# Mutating a minibinder against an actinomycete mannosyltransferase

The target was GDP-mannose-dependent alpha-(1-6)-phosphatidylinositol monomannoside mannosyltransferase from Actinomycetes, possibly just one domain of it. The site spanned helices and loops rich in leucine and proline, along with a tryptophan and several arginines.

Target sequence: MSRVLLVTNDFPPRRGGIQSYLEEFVGRLVEAGSHSVTVYAPQWKGAQAYDDAACAAGYRVVRHPGTLMLPAPAVDSRMRRLIAEYGIDTVWFGAAAPLALLAPRARRAGATRIVASTHGHEVGWSMLPVARSVLRRIGDSADVVTFVSRYTQARFAPAFGPGAALEYLPPGVDSDRFRPDPAARAELRKRYRLDERPVVVCVSRLVPRKGQDMLIKALPAIRRRVDGRR

Starting minibinder, 76 residues: DFSYDQILKVINLFTNPKIKKLLKRALDLLSQPVFTKEDFKESAELVKEAFKTAKEEGVDEEEVEWAIGSILMFDQ

All structures and outcomes here were computed rather than measured, so real binding may differ. Each variant was compared with its parent sequence, the best design up to that point.

## Helix 4 and the center of the site

G69Y with M73S was predicted to diminish binding sharply. In the parent sequence, binder Gly69 lay close to target Pro98, Leu101 and Trp125, while Met73 rested against that proline and tryptophan. The variant could not be placed reliably. A tyrosine may have crowded the space left by glycine, or serine may have given up too much hydrophobic contact, but the pair did not separate these effects.

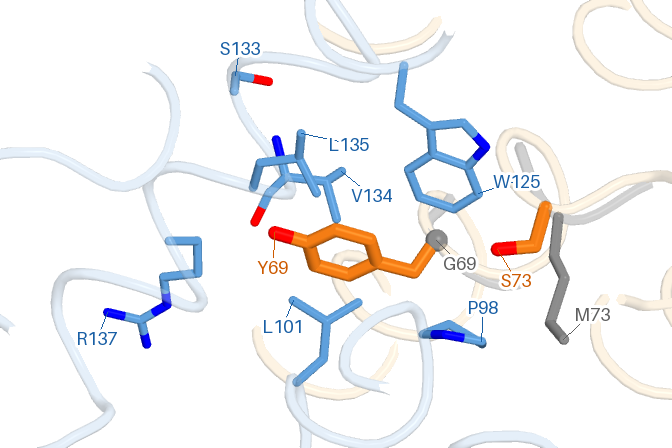
G69Y and M73S laid onto the parent pose near target Pro98, Leu101 and Trp125, with old side chains gray, new ones orange and target residues blue. These views use one predicted model apiece and draw its polar contacts as dashes; the text goes by what most predictions agree on, which may be fewer bonds.

M73Y alone gave a better predicted binder and became the parent sequence. As the pose shifted, binder Tyr73 kept methionine's contact with target Pro98, traded Trp125 for Leu68 and Leu70, and formed a hydrogen bond to Asn9. Tyrosine plausibly suited this spot by offering a broad ring to the nonpolar residues and a hydroxyl to the polar one.

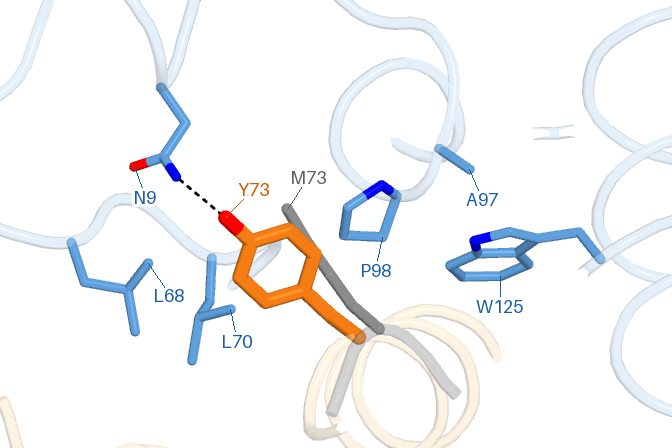
M73Y among target Asn9, Leu68, Leu70, Pro98 and Trp125.

E65K made a far poorer predicted binder. Binder Glu65 had lain against target Arg137 and formed a salt bridge with it, whereas the lysine variant had no dependable pose. The likely cause was that an attraction had turned into repulsion between positive charges.

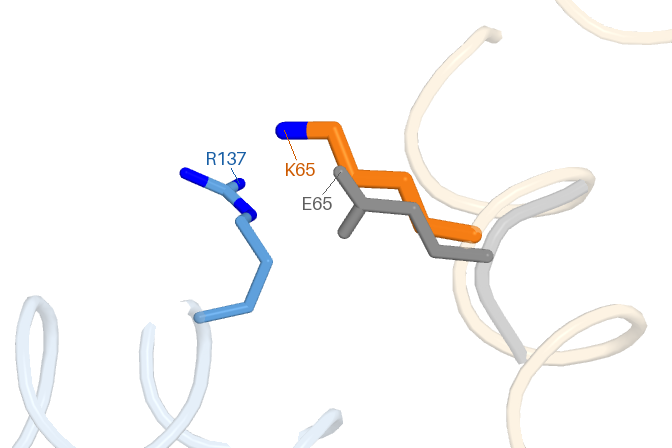
E65K laid onto the parent pose beside target Arg137.

## Helix 1 and the target's Leu68 loop

Combining Q6H and D60E was predicted to diminish binding greatly. Binder Gln6 had leaned on target Leu68, and binder Asp60, in a loop, had paired with target Arg105. No convincing arrangement emerged for the variant. Histidine brought a rigid ring and glutamate a longer reach for the same charge, but the contacts did not reveal which mattered.

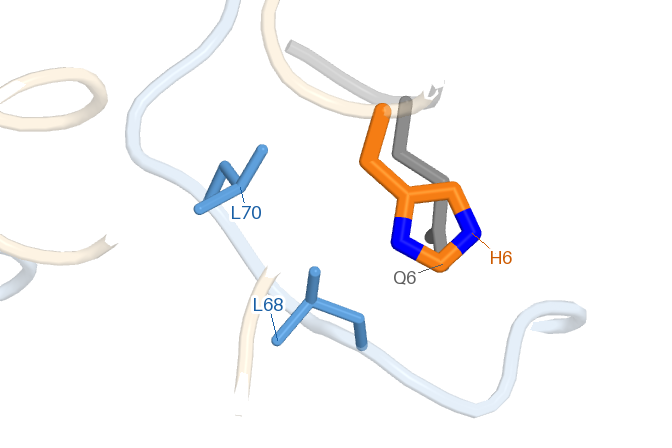
Q6H laid onto the parent pose near target Leu68 and Leu70.

With I7M, the design was a much poorer predicted binder. Binder Ile7 had only grazed target Leu70, and methionine found no consistent partner. The binder shifted, so that its Gln6 left target Leu68 and its Val10 left target Leu70 and Ala72. Meanwhile its Phe14 reached target Ala72 and Pro73, and its Glu62 met target Pro104. Isoleucine may have helped position helix 1 despite contributing little direct contact.

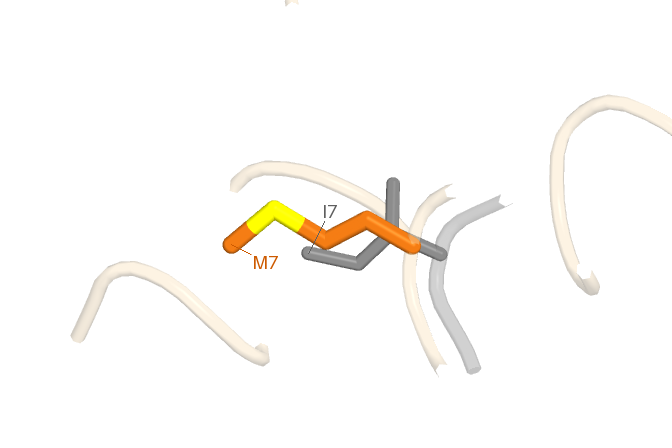
I7M, with the parent binder laid onto the new pose.

## The large side chains of helix 4

W66M was predicted to diminish binding. Binder Trp66 had stretched across target Pro71, Ala72, Pro73, Asp76, Leu101, Leu102 and Arg105. Methionine no longer reached Pro73, Asp76 or Leu101, and in the altered pose binder Tyr73 lost its hydrogen bond to target Asn9. A slim, flexible chain apparently could not cover this surface as the wide indole ring had.

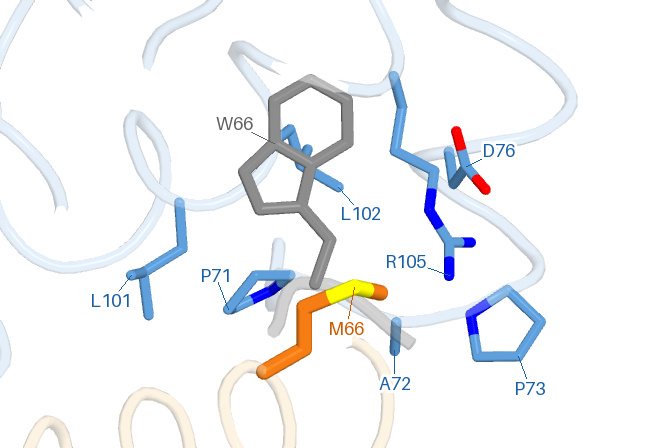
W66M against target Pro71, Pro73, Asp76, Leu101, Leu102 and Arg105.

L72V plus Y73F left predicted binding about the same, so the parent sequence stayed. Binder Val72 kept leucine's contacts with target Val130 and Ala131 but lost Trp125. The pose moved, and binder Phe73 exchanged target Asn9, Leu68 and Leu70 for Ala97, Trp125, Ala131, Val134 and Leu135 while staying on Pro98. Binder Glu65 also picked up target Leu101. The new nonpolar packing may have offset the missing hydrogen bond.

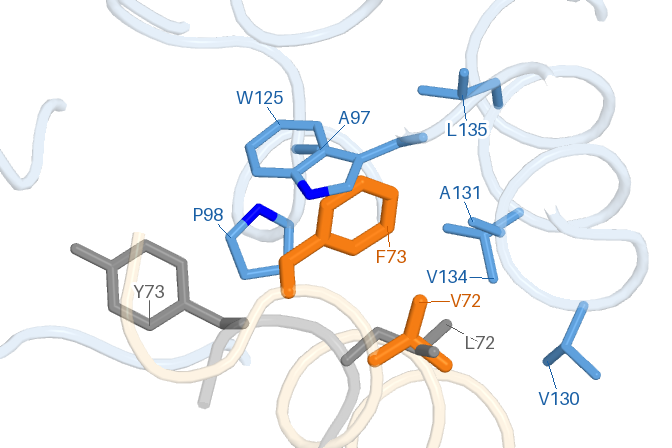
Y73F and L72V near target Pro98, Trp125, Val130, Ala131 and Val134.

E62K together with W66H produced a far poorer predicted binder, with no trustworthy pose. Binder Glu62 had formed salt bridges to target Arg105 and Arg108, which lysine would be expected to repel. Histidine also put a smaller, more polar ring on the broad patch that binder Trp66 had covered. Either mutation, or both, could have been responsible.

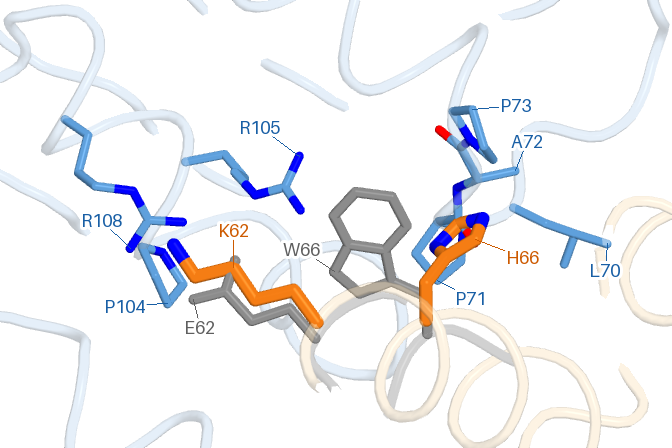
W66H and E62K laid onto the parent pose near target Pro71, Pro73, Arg105 and Arg108.

L72I was predicted to diminish binding. Like leucine, binder Ile72 touched target Trp125, Val130 and Ala131, but the pose changed and binder Val10 came off target Leu70. Isoleucine's particular shape may have nudged the binder. Branching near the backbone seemed an incomplete explanation, since valine shares that feature and had been tolerated alongside Y73F.

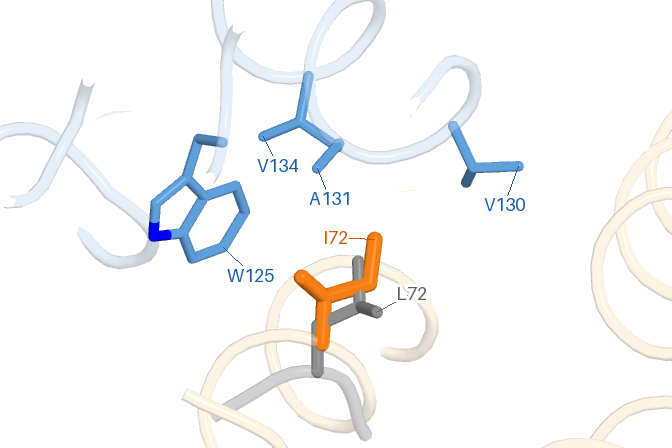
L72I near target Trp125, Val130 and Ala131, with the parent binder laid onto the new pose.

## The flanks, around target Leu68 and Leu128

V10N with F40E was predicted to boost binding, and both mutations were carried forward. Binder Val10 had sat against target Leu70 and Ala72, which asparagine only brushed. Binder Glu40 kept phenylalanine's contact with target Leu128 and added Pro129. In the shifted pose, binder Phe2 settled on target Leu68 and binder Phe35 on target Leu128. The benefit may have come from this overall reseating, and neither mutation could be credited alone.

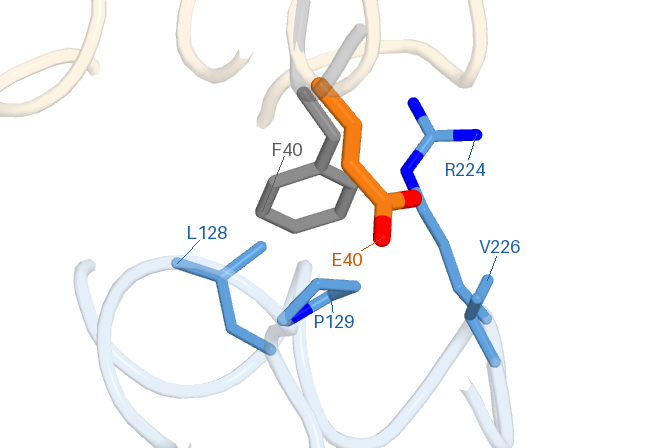
F40E by target Leu128 and Pro129, with the parent binder laid onto the new pose.

S3M and D75R yielded a better predicted binder, which became the parent sequence. Binder Met3, like serine, hardly reached target Leu68. Binder Asp75 had skimmed target Arg205 and Met214, whereas arginine lightly touched target Leu128. With the accompanying shift, binder Tyr73 gained target Trp125 and lost Leu68. Such faint contacts at the mutated positions did not explain the gain, which may have been indirect.

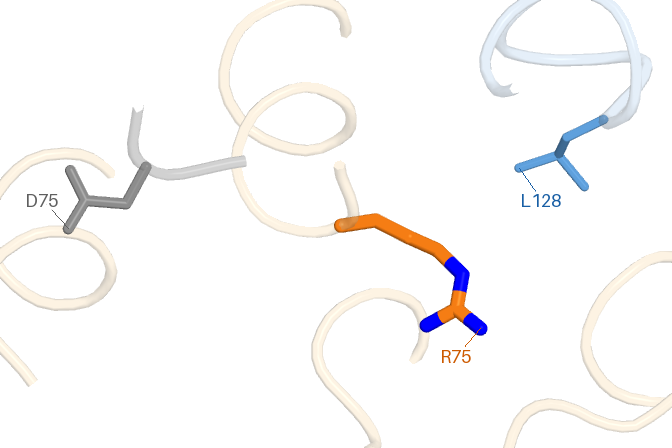
D75R near target Leu128, with the parent binder laid onto the new pose.

Pairing E40M with L72V made little difference to predicted binding, and neither was kept. Binder Met40 held target Leu128 but let go of Pro129, while binder Val72 matched leucine's contacts with target Trp125, Val130 and Ala131. This suggested that a negative charge at binder position 40 was dispensable, at least in this pairing.

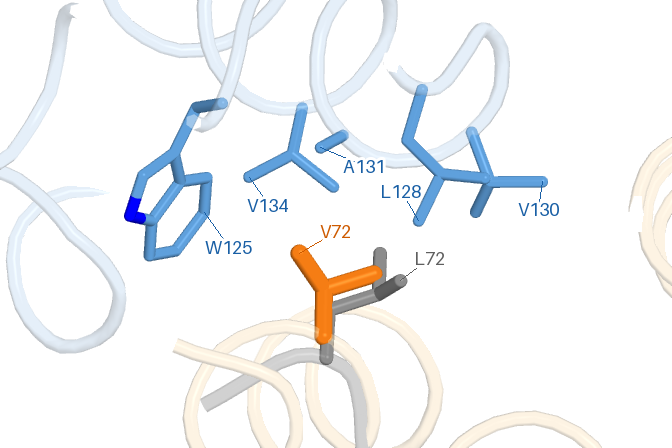
L72V beside target Trp125, Val130 and Ala131.

The E40R and S43P variant was a poorer predicted binder. Binder Glu40 had rested on target Leu128 and Pro129, and binder Ser43 had just reached target Val130. Neither replacement held a stable contact. Proline lacks the backbone NH used in helical hydrogen bonds and may have distorted helix 3, although the arginine could also have contributed.

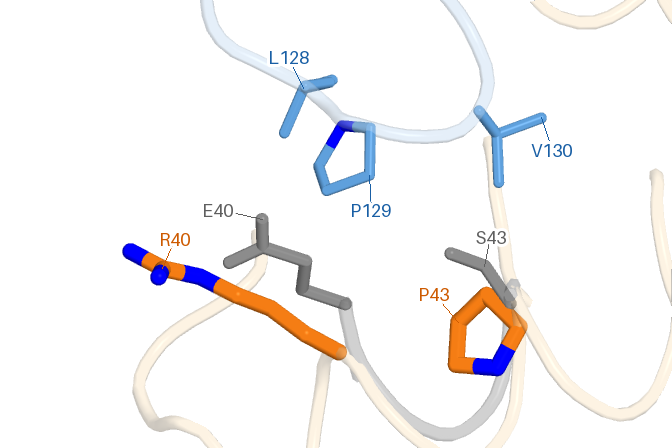
E40R and S43P near target Leu128, Pro129 and Val130.

For Q6E with D60S, predicted binding was essentially unchanged, and the parent sequence was retained. Binder Glu6 lay on target Leu68 as glutamine had. Binder Ser60 lost aspartate's salt bridge to target Arg105, but binder Glu63 formed one instead, so a neighboring acid may have compensated.

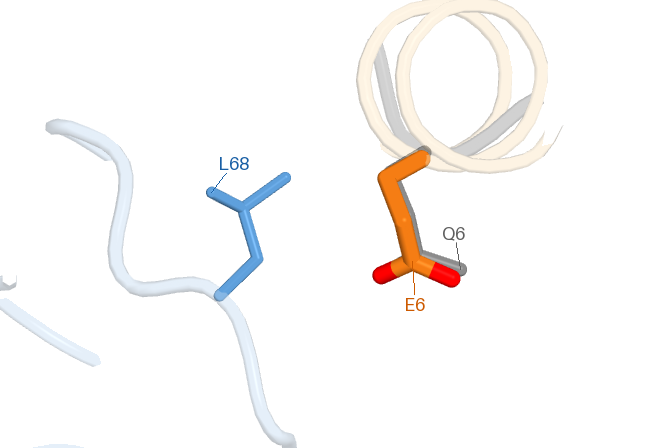
Q6E next to target Leu68.

V47M with Q76S gave a comparable predicted binder and was not carried forward. Binder Met47 kept valine's contact with target Val130. Binder Ser76 nestled against target Trp125, whereas glutamine had only grazed that residue and His121. Both positions seemed to allow some variation in size.

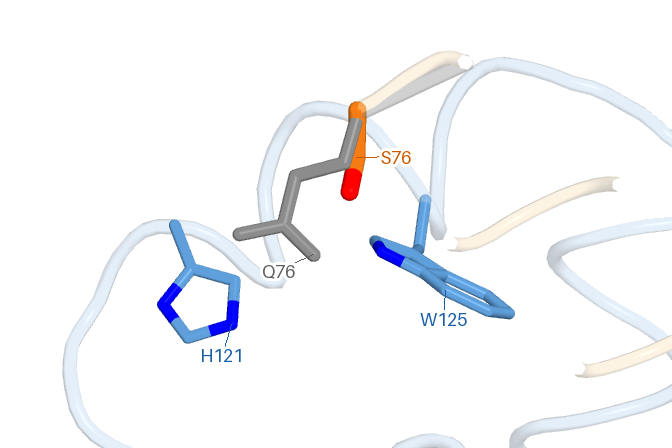
Q76S near target His121 and Trp125.

## The interface as a whole

The best design overall carried S3M, V10N, F40E, M73Y and D75R. It was a far better predicted binder than the start, with a confidently modelled interface.

Final sequence: DFMYDQILKNINLFTNPKIKKLLKRALDLLSQPVFTKEDEKESAELVKEAFKTAKEEGVDEEEVEWAIGSILYFRQ

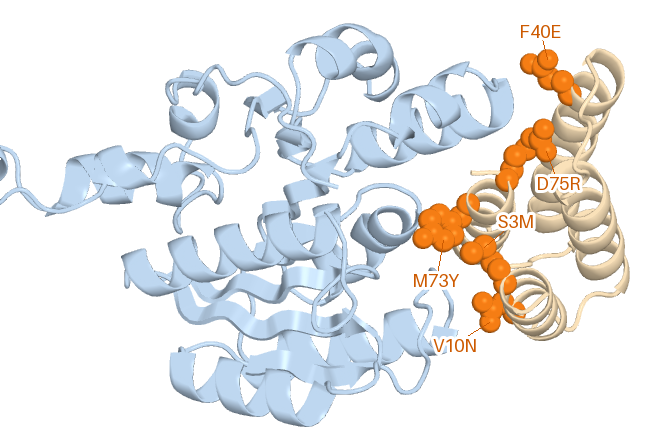
The final complex, with the target pale blue, the binder pale orange and side chains that differ from the start as orange spheres.

The predictions favored an interface built on binder helix 4. They preferred tryptophan at position 66, spanning the target from Pro71 across to Leu101 and Arg105, and an aromatic ring at position 73 over target Pro98. Tyrosine there was the only gain traced to a single mutation, though phenylalanine held level when paired with L72V. Binder position 72 suited leucine against target Trp125, Val130 and Ala131, with valine tolerated in both pairings tried.

Around that core, the favored binder presented acids to the target's arginines: Glu65 to Arg137, Glu62 to Arg105 and Arg108, and Asp60 or Glu63 to Arg105. Of these, only Glu65 was tested alone. On the flanks, binder Phe2 and Gln6 covered target Leu68, while binder Glu40 and Val47 met the target's Leu128 to Val130 stretch and accepted methionine in the pairs tried.

The predictions argued against binder Lys65, Met66, Ile72 and Met7. On evidence from paired mutations only, they also disfavored Tyr69 with Ser73, His6 with Glu60, Lys62 with His66, and Arg40 with Pro43.